User: The target is a type II toxin-antitoxin system mRNA interferase toxin of the RelE/StbE family, from Lactobacillaceae.

Target sequence: MYNIKTTKLFDKRFANLGKYFLLSNDEIKEATEAIKYSIVELQQNGVLPDEYDDHVLEDEPWTGFNEYHVLDDLLVIYYRVDKKKNLRFTTITTHRELRKGNLD

Starting nanobody, numbered sequentially: QVQLQESGGGLVQAGGSLRLSCAASERDDNIYVAGWFRQAPGREREFLAQINLLSSTTYYAESVKDRTTISRDNAKNTVYLEMNNLNADDTGIYFCAASVFLDPDSIDDYQYWGQGTQVTVSS

Modelled complex:
Amino acid sequence: MYNIKTTKLFDKRFANLGKYFLLSNDEIKEATEAIKYSIVELQQNGVLPDEYDDHVLEDEPWTGFNEYHVLDDLLVIYYRVDKKKNLRFTTITTHRELRKGNLD
Amino acid sequence: QVQLQESGGGLVQAGGSLRLSCAASERDDNIYVAGWFRQAPGREREFLAQINLLSSTTYYAESVKDRTTISRDNAKNTVYLEMNNLNADDTGIYFCAASVFLDPDSIDDYQYWGQGTQVTVSS
């Protein structure tokens, strides 16, 4: 079982998805449930189902972070410390914001 | 809007235990952490303990971790605080609080607060 930690940025965005992203009410509900499910799955199993397309980013500055999709253009960024079974949730973002290189 | 109500305060003898309850008026699926704070007269409100309602992970203030337990009963929308081996420094108003954050790290990260319950420790 993995230990889950989240950043303040992750928590603020998760609590206020509609403030940070252009989403319908149905999309906010869908993303919220997908994120909750993904956190529990990662805690229990350390891996996500294939539909999340969880993968390691290979380009700077995000080299070594994991990315997965909860909507078509809504992504969760986290990193793994597998030796200690720690997962650190960094942010919720879009492809455009991620390419700008800011995680704050 | 969720409302929080503490109970179980009162007068206890030094060396005794407190057992507080925090009942929520309704379930809110976007509340992820419940916590306990206290405030002694003339002092700032201090963190005691929290429980993550999604992961069940607990966290305790260092000063009380050896004698304090936070727990929950999801069926009753209730969170509990147990603290043993009380002394006069434990006298104060105890507050239940709740957060929409998954990992709150300051008092400002809690959005919902109960009215508080007085705990008085006597010799």

Reply: All structures and binding changes here are computed, and none is confirmed by measurement.

User: Up, down or flat: predicted binding after Y32W in the nanobody?

Reply: Down. The binder's Tyr32, in CDR1, rests against the target's helical residues Phe14 and Lys36. Tryptophan keeps both contacts, but binder Leu102 trades target Phe10 for Ile39, so the larger ring may disturb nearby packing.

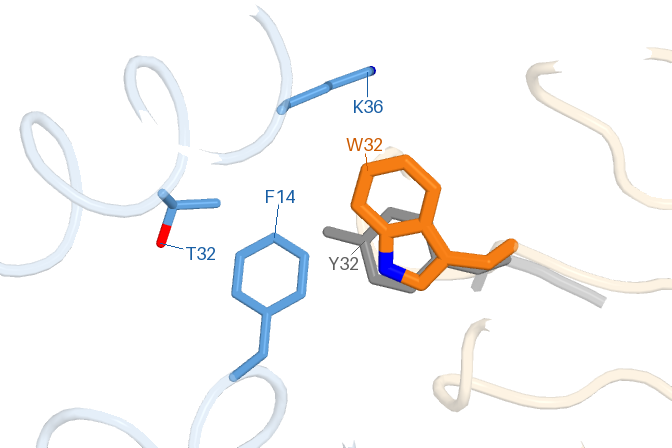
Y32W is shown with the old side chain gray, the new one orange, and target Phe14, Thr32 and Lys36 blue. The close-ups each come from a single predicted structure, whose polar contacts are dashed; a bond that most other predictions lack is treated as absent in the text.

User: How should Y32V rank against the incumbent, still the starting design?

Reply: Far below it in predicted binding, with no reliable placement on the target. Valine is probably too short to replace the ring against target Phe14 and Lys36.

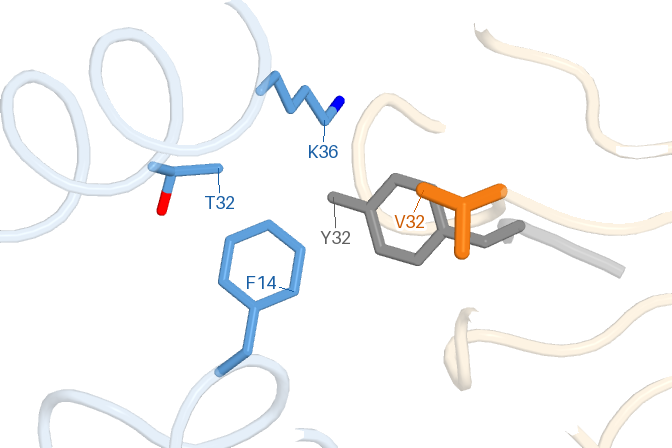
Y32V is shown beside target Phe14, Thr32 and Lys36.

User: Gain, loss or no change from Y32T?

Reply: A large predicted loss, again with an uncertain binding position. Threonine has a hydroxyl, like tyrosine, but presumably lacks the reach and flat surface to cover target Phe14.

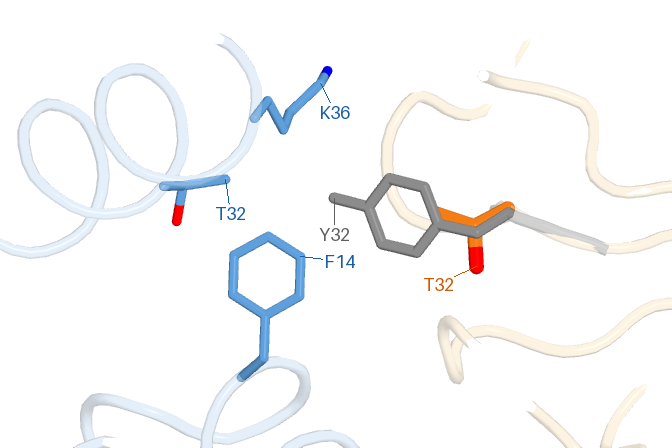
Y32T is laid onto the earlier pose beside target Phe14, Thr32 and Lys36.

User: True or false: D29H would cost the binder some binding.

Reply: True, a large loss is predicted, and the complex becomes uncertain. Binder Asp29, in CDR1, only grazes target Lys36. Its negative charge may complement that lysine, but so faint a contact hardly explains the drop.

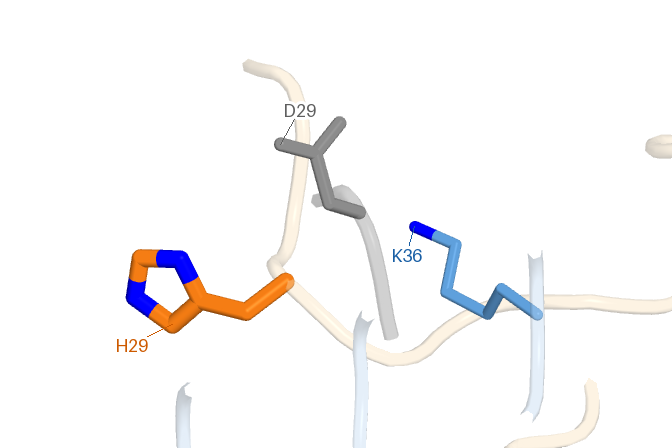
D29H is laid onto the earlier pose near target Lys36.

User: Would a D105F candidate lose grip on the target?

Reply: Yes, its predicted grip loosens greatly, and no dependable pose emerges. Binder Asp105, in CDR3, forms a salt bridge with Lys8 on a target helix, which uncharged phenylalanine cannot do.

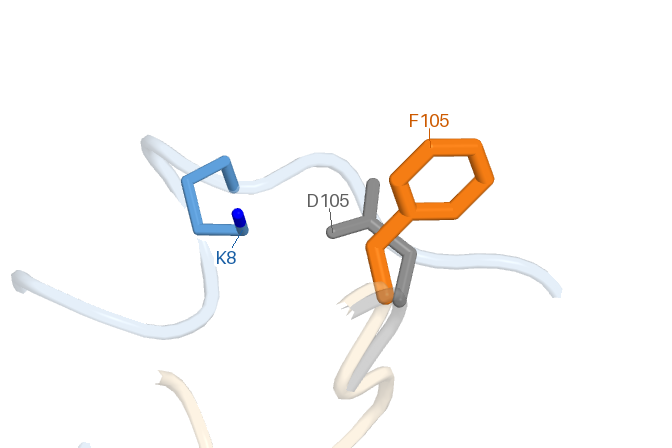
D105F is laid onto the earlier pose near target Lys8.

User: Up, down or flat after F101M?

Reply: Far down in the prediction, with the binder's placement in doubt. Its Phe101, in CDR3, lies along target Lys8, Asp11, Lys12 and Ala15. A flexible methionine probably covers that helical surface less well than a rigid ring.

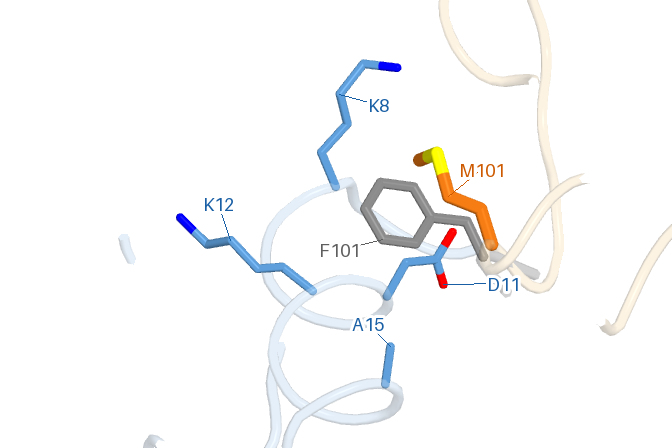
F101M is shown beside target Lys8, Asp11, Lys12 and Ala15.

User: Where should L54N rank against the incumbent?

Reply: Far below it, as modelled, and without a trustworthy pose. Binder Leu54, in CDR2, nestles against Ile39 and Val40 on a target helix. Asparagine is similar in size, but its polar amide likely suits that hydrophobic patch poorly.

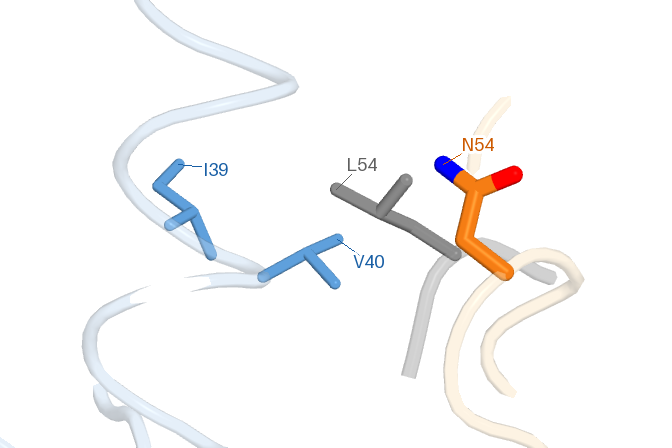
L54N is laid onto the earlier pose beside target Ile39 and Val40.

User: Gain, loss or no change from D29T?

Reply: A large computed loss, with no convincing complex. Like histidine, threonine removes the negative charge near target Lys36. Aspartate might also help shape CDR1, though the contacts leave the cause open.

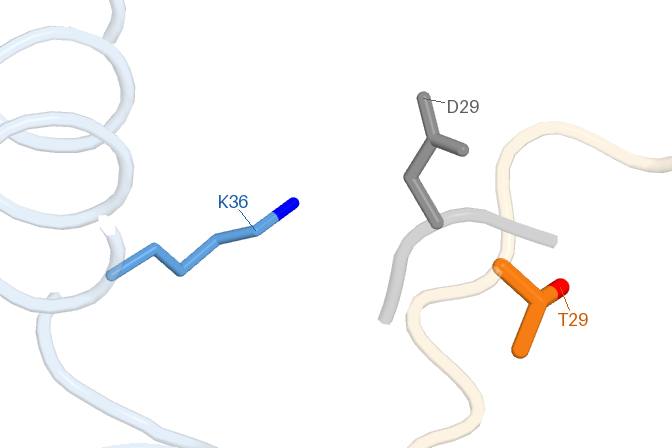
D29T is laid onto the earlier pose near target Lys36.

User: True or false: D105E would weaken binding.

Reply: False; predicted binding improves, and this candidate becomes the incumbent. Glutamate keeps the charge that phenylalanine removes, with more reach than aspartate. Yet the salt bridge to target Lys8 fades to a faint touch, and binder Val100 leaves target Ala15, so these contacts do not explain the gain.

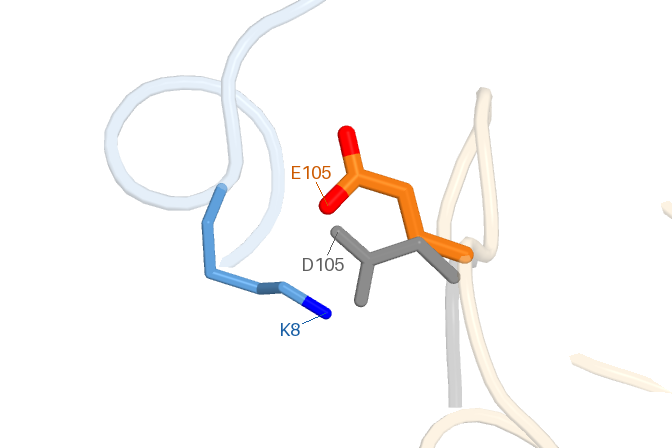
D105E is shown near target Lys8.

User: Would adding D103S loosen the grip?

Reply: No, the predicted grip tightens, and Ser103 joins Glu105 in the incumbent. Binder Asp103, in CDR3, leans on target Lys5 and makes a backbone hydrogen bond to Asp11. Serine keeps that bond and settles against Thr6 on the target's strand, hydrogen bonding to both its backbone and its side chain. A small hydroxyl seems to fit well here.

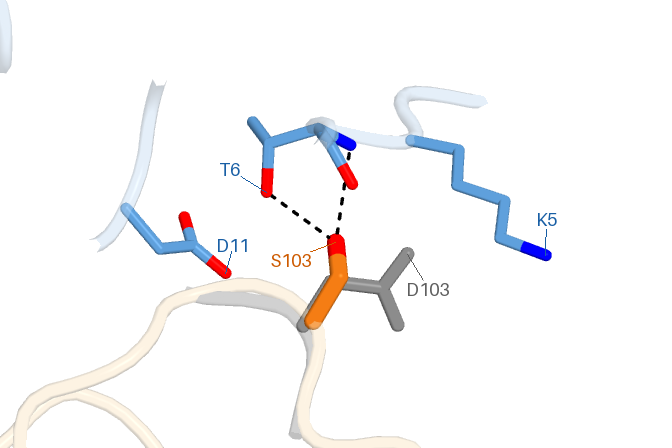
D103S is shown beside target Lys5, Thr6 and Asp11.

User: Up, down or flat for F101M on this incumbent?

Reply: Far down again in predicted binding. Methionine still meets target Lys8 and Asp11 but loses phenylalanine's contact with Lys12, which supports the idea that the ring's breadth matters.

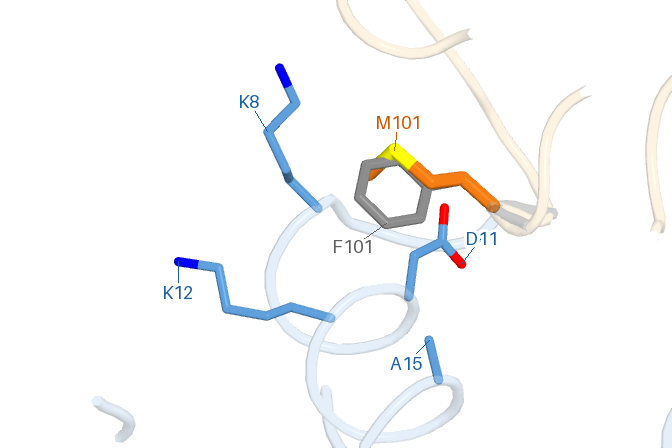
F101M is shown on the newer background beside target Lys8, Asp11, Lys12 and Ala15.

User: How should L102K rank against the incumbent?

Reply: Far below it in the prediction, with no settled pose. Binder Leu102, in CDR3, tucks against target Thr6, Phe10 and Phe14 while its backbone hydrogen bonds to Asp11. Burying a charge among those rings is probably costly.

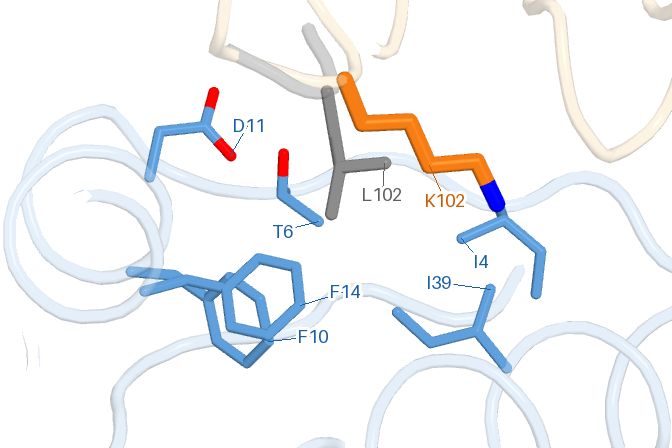
L102K is laid onto the earlier pose among target Ile4, Thr6, Phe10, Asp11, Phe14 and Ile39.

User: Gain, loss or no change from Y32I?

Reply: A predicted loss. Isoleucine only brushes target Phe14 and Lys36, suggesting it underfills tyrosine's space. Other binder residues shift too: Leu54 leaves target Ile39 and Val40, Leu102 picks up Ile39, and Ser55 bonds to target Gln43 through its side chain instead of its backbone.

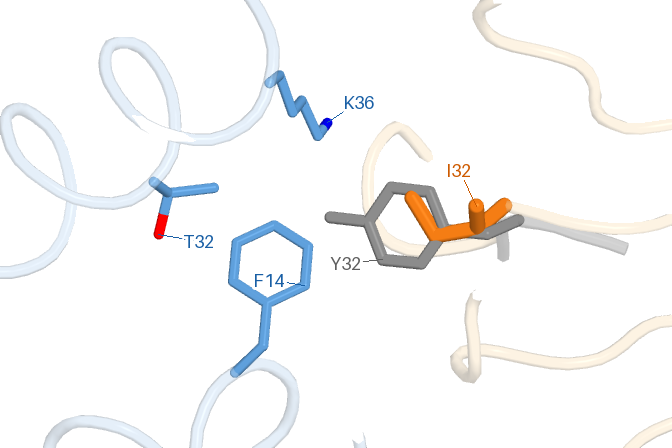
Y32I is shown beside target Phe14, Thr32 and Lys36.

User: True or false: S103N would cost some binding.

Reply: True, binding is predicted to fall. Asparagine retains the backbone bond to target Asp11 but gives up serine's hydrogen bonds and packing with Thr6. Like aspartate, it may be too bulky to sit as serine does.

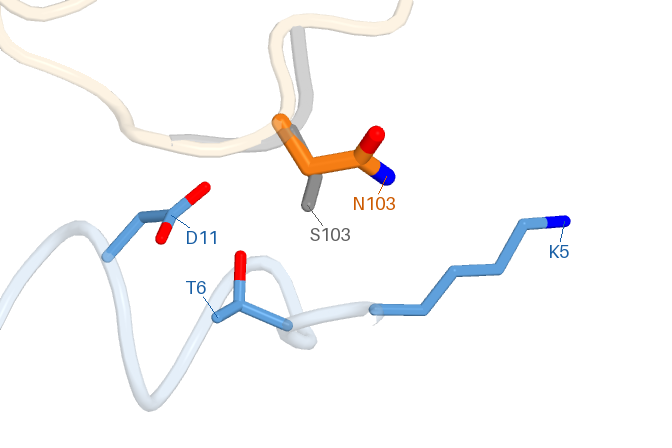
S103N is shown beside target Lys5, Thr6 and Asp11.

User: Would a Y32E candidate lose grip?

Reply: Yes, its modelled grip loosens greatly, and its position is unresolved. Glutamate could in principle pair with target Lys36, but it is probably a poor neighbour for Phe14 compared with tyrosine's ring.

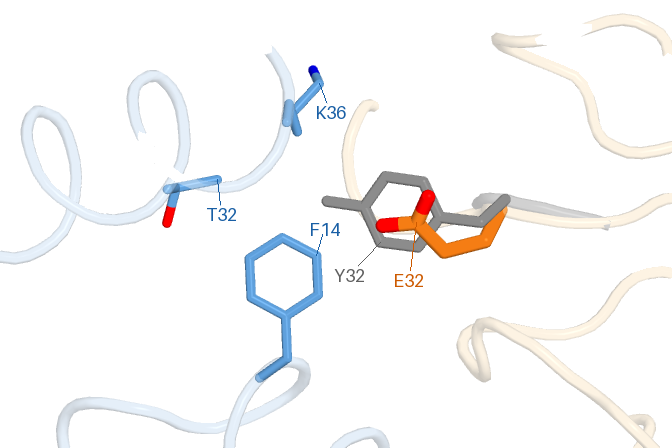
Y32E is laid onto the earlier pose beside target Phe14, Thr32 and Lys36.

User: Up, down or flat after D109Y?

Reply: Far down, by prediction. Binder Asp109, in CDR3, forms a salt bridge with target Lys8. Tyrosine instead hydrogen bonds to that lysine and lies against it, while binder Phe101 loses its own contact there. A neutral hydrogen bond apparently cannot replace the charge pair.

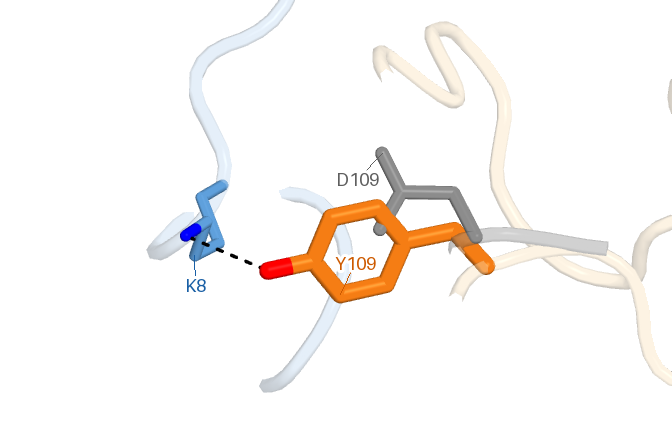
D109Y is shown beside target Lys8.

User: Where should S55L rank against the incumbent?

Reply: Above it in predicted binding, so Leu55 is carried forward. Binder Ser55, in CDR2, makes a backbone hydrogen bond to target Gln43. Leucine keeps it and adds packing against Gln43 and the strand residue Ile4. That extra nonpolar contact seems to outweigh binder Leu54 losing target Ile39 and Leu102 losing Phe10.

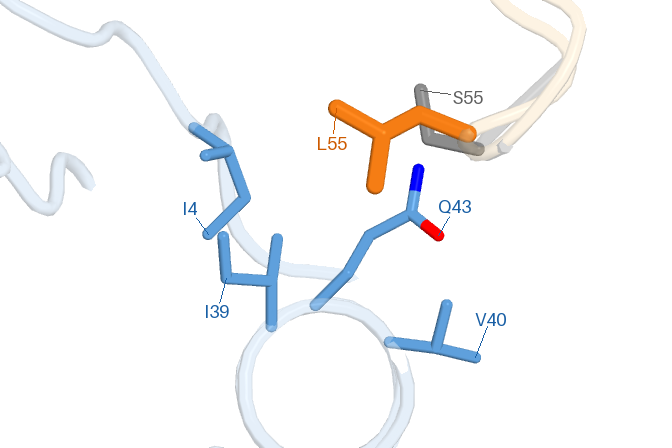
S55L is shown among target Ile4, Ile39, Val40 and Gln43.

User: Gain, loss or no change from L54V?

Reply: Essentially no predicted change, so the incumbent stays. Binder Leu54 now rests on target Lys36 and Val40, which valine only skims. Given the asparagine result, nonpolar character may matter more than size, though the two replacements are made on different backgrounds.

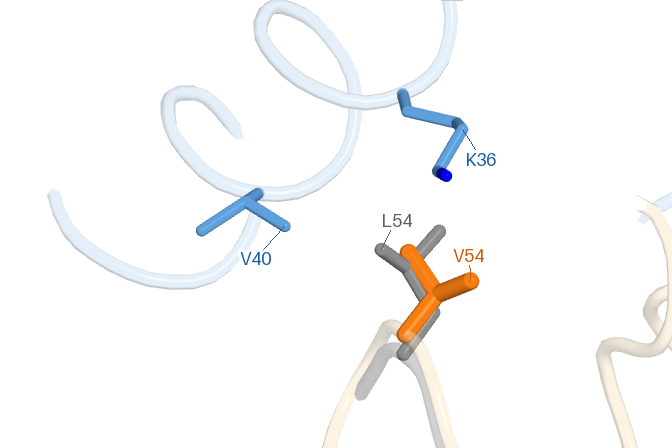
L54V is shown beside target Lys36 and Val40.

User: True or false: V100I would cost some binding.

Reply: False; predicted binding holds about level, and the incumbent keeps valine. Binder Val100, in CDR3, is back against target Ala15 in this design. Isoleucine makes the same contact, its extra carbon finding no new partner.

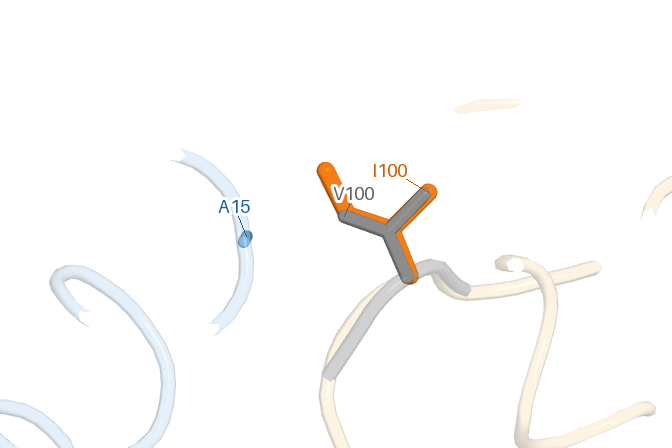
V100I is shown beside target Ala15.

User: Which design comes out best overall?

Reply: The one carrying S55L+D103S+D105E. It is predicted to bind far better than the start, with a confidently modelled interface.

Final sequence: QVQLQESGGGLVQAGGSLRLSCAASERDDNIYVAGWFRQAPGREREFLAQINLLLSTTYYAESVKDRTTISRDNAKNTVYLEMNNLNADDTGIYFCAASVFLSPESIDDYQYWGQGTQVTVSS

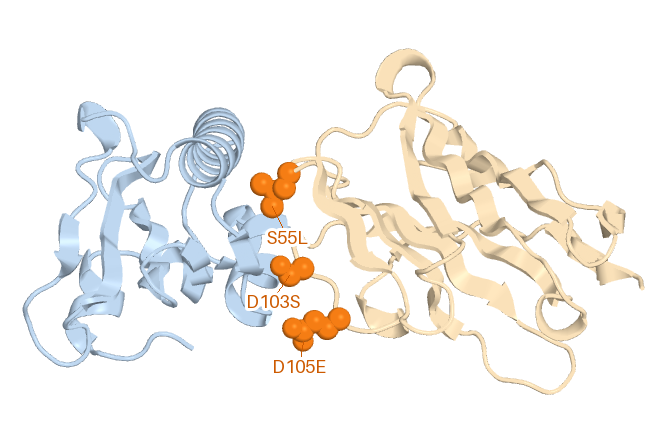
The final complex is shown with the target pale blue, the binder pale orange, and side chains that differ from the start as orange spheres.

User: What does this target want from a binder?

Reply: The predictions favor aromatic and nonpolar packing on its helices, flanked by acidic residues. In CDR3, that means the ring of Phe101 along target Lys8, Asp11, Lys12 and Ala15, hydrophobic Leu102 against Thr6 and Phe14, and small Ser103 hydrogen bonding to Thr6. Binder Asp109 pairs with target Lys8, and in the final model Glu105 pairs with target Lys5.

In CDR1, they favor Tyr32 against target Phe14 and Lys36 over every replacement tried, and keeping Asp29, whose backbone bonds to Lys36 in the final model. In CDR2, they favor nonpolar side chains, with Leu55 reaching target Ile4 and Gln43. Valine or leucine serves at binder position 54, and valine or isoleucine at 100.

They disfavor removing the binder's negative charge at 29, 105 or 109, giving up the rings at 32 or 101, enlarging 32 or 103, and placing polar or charged groups at 54 or 102.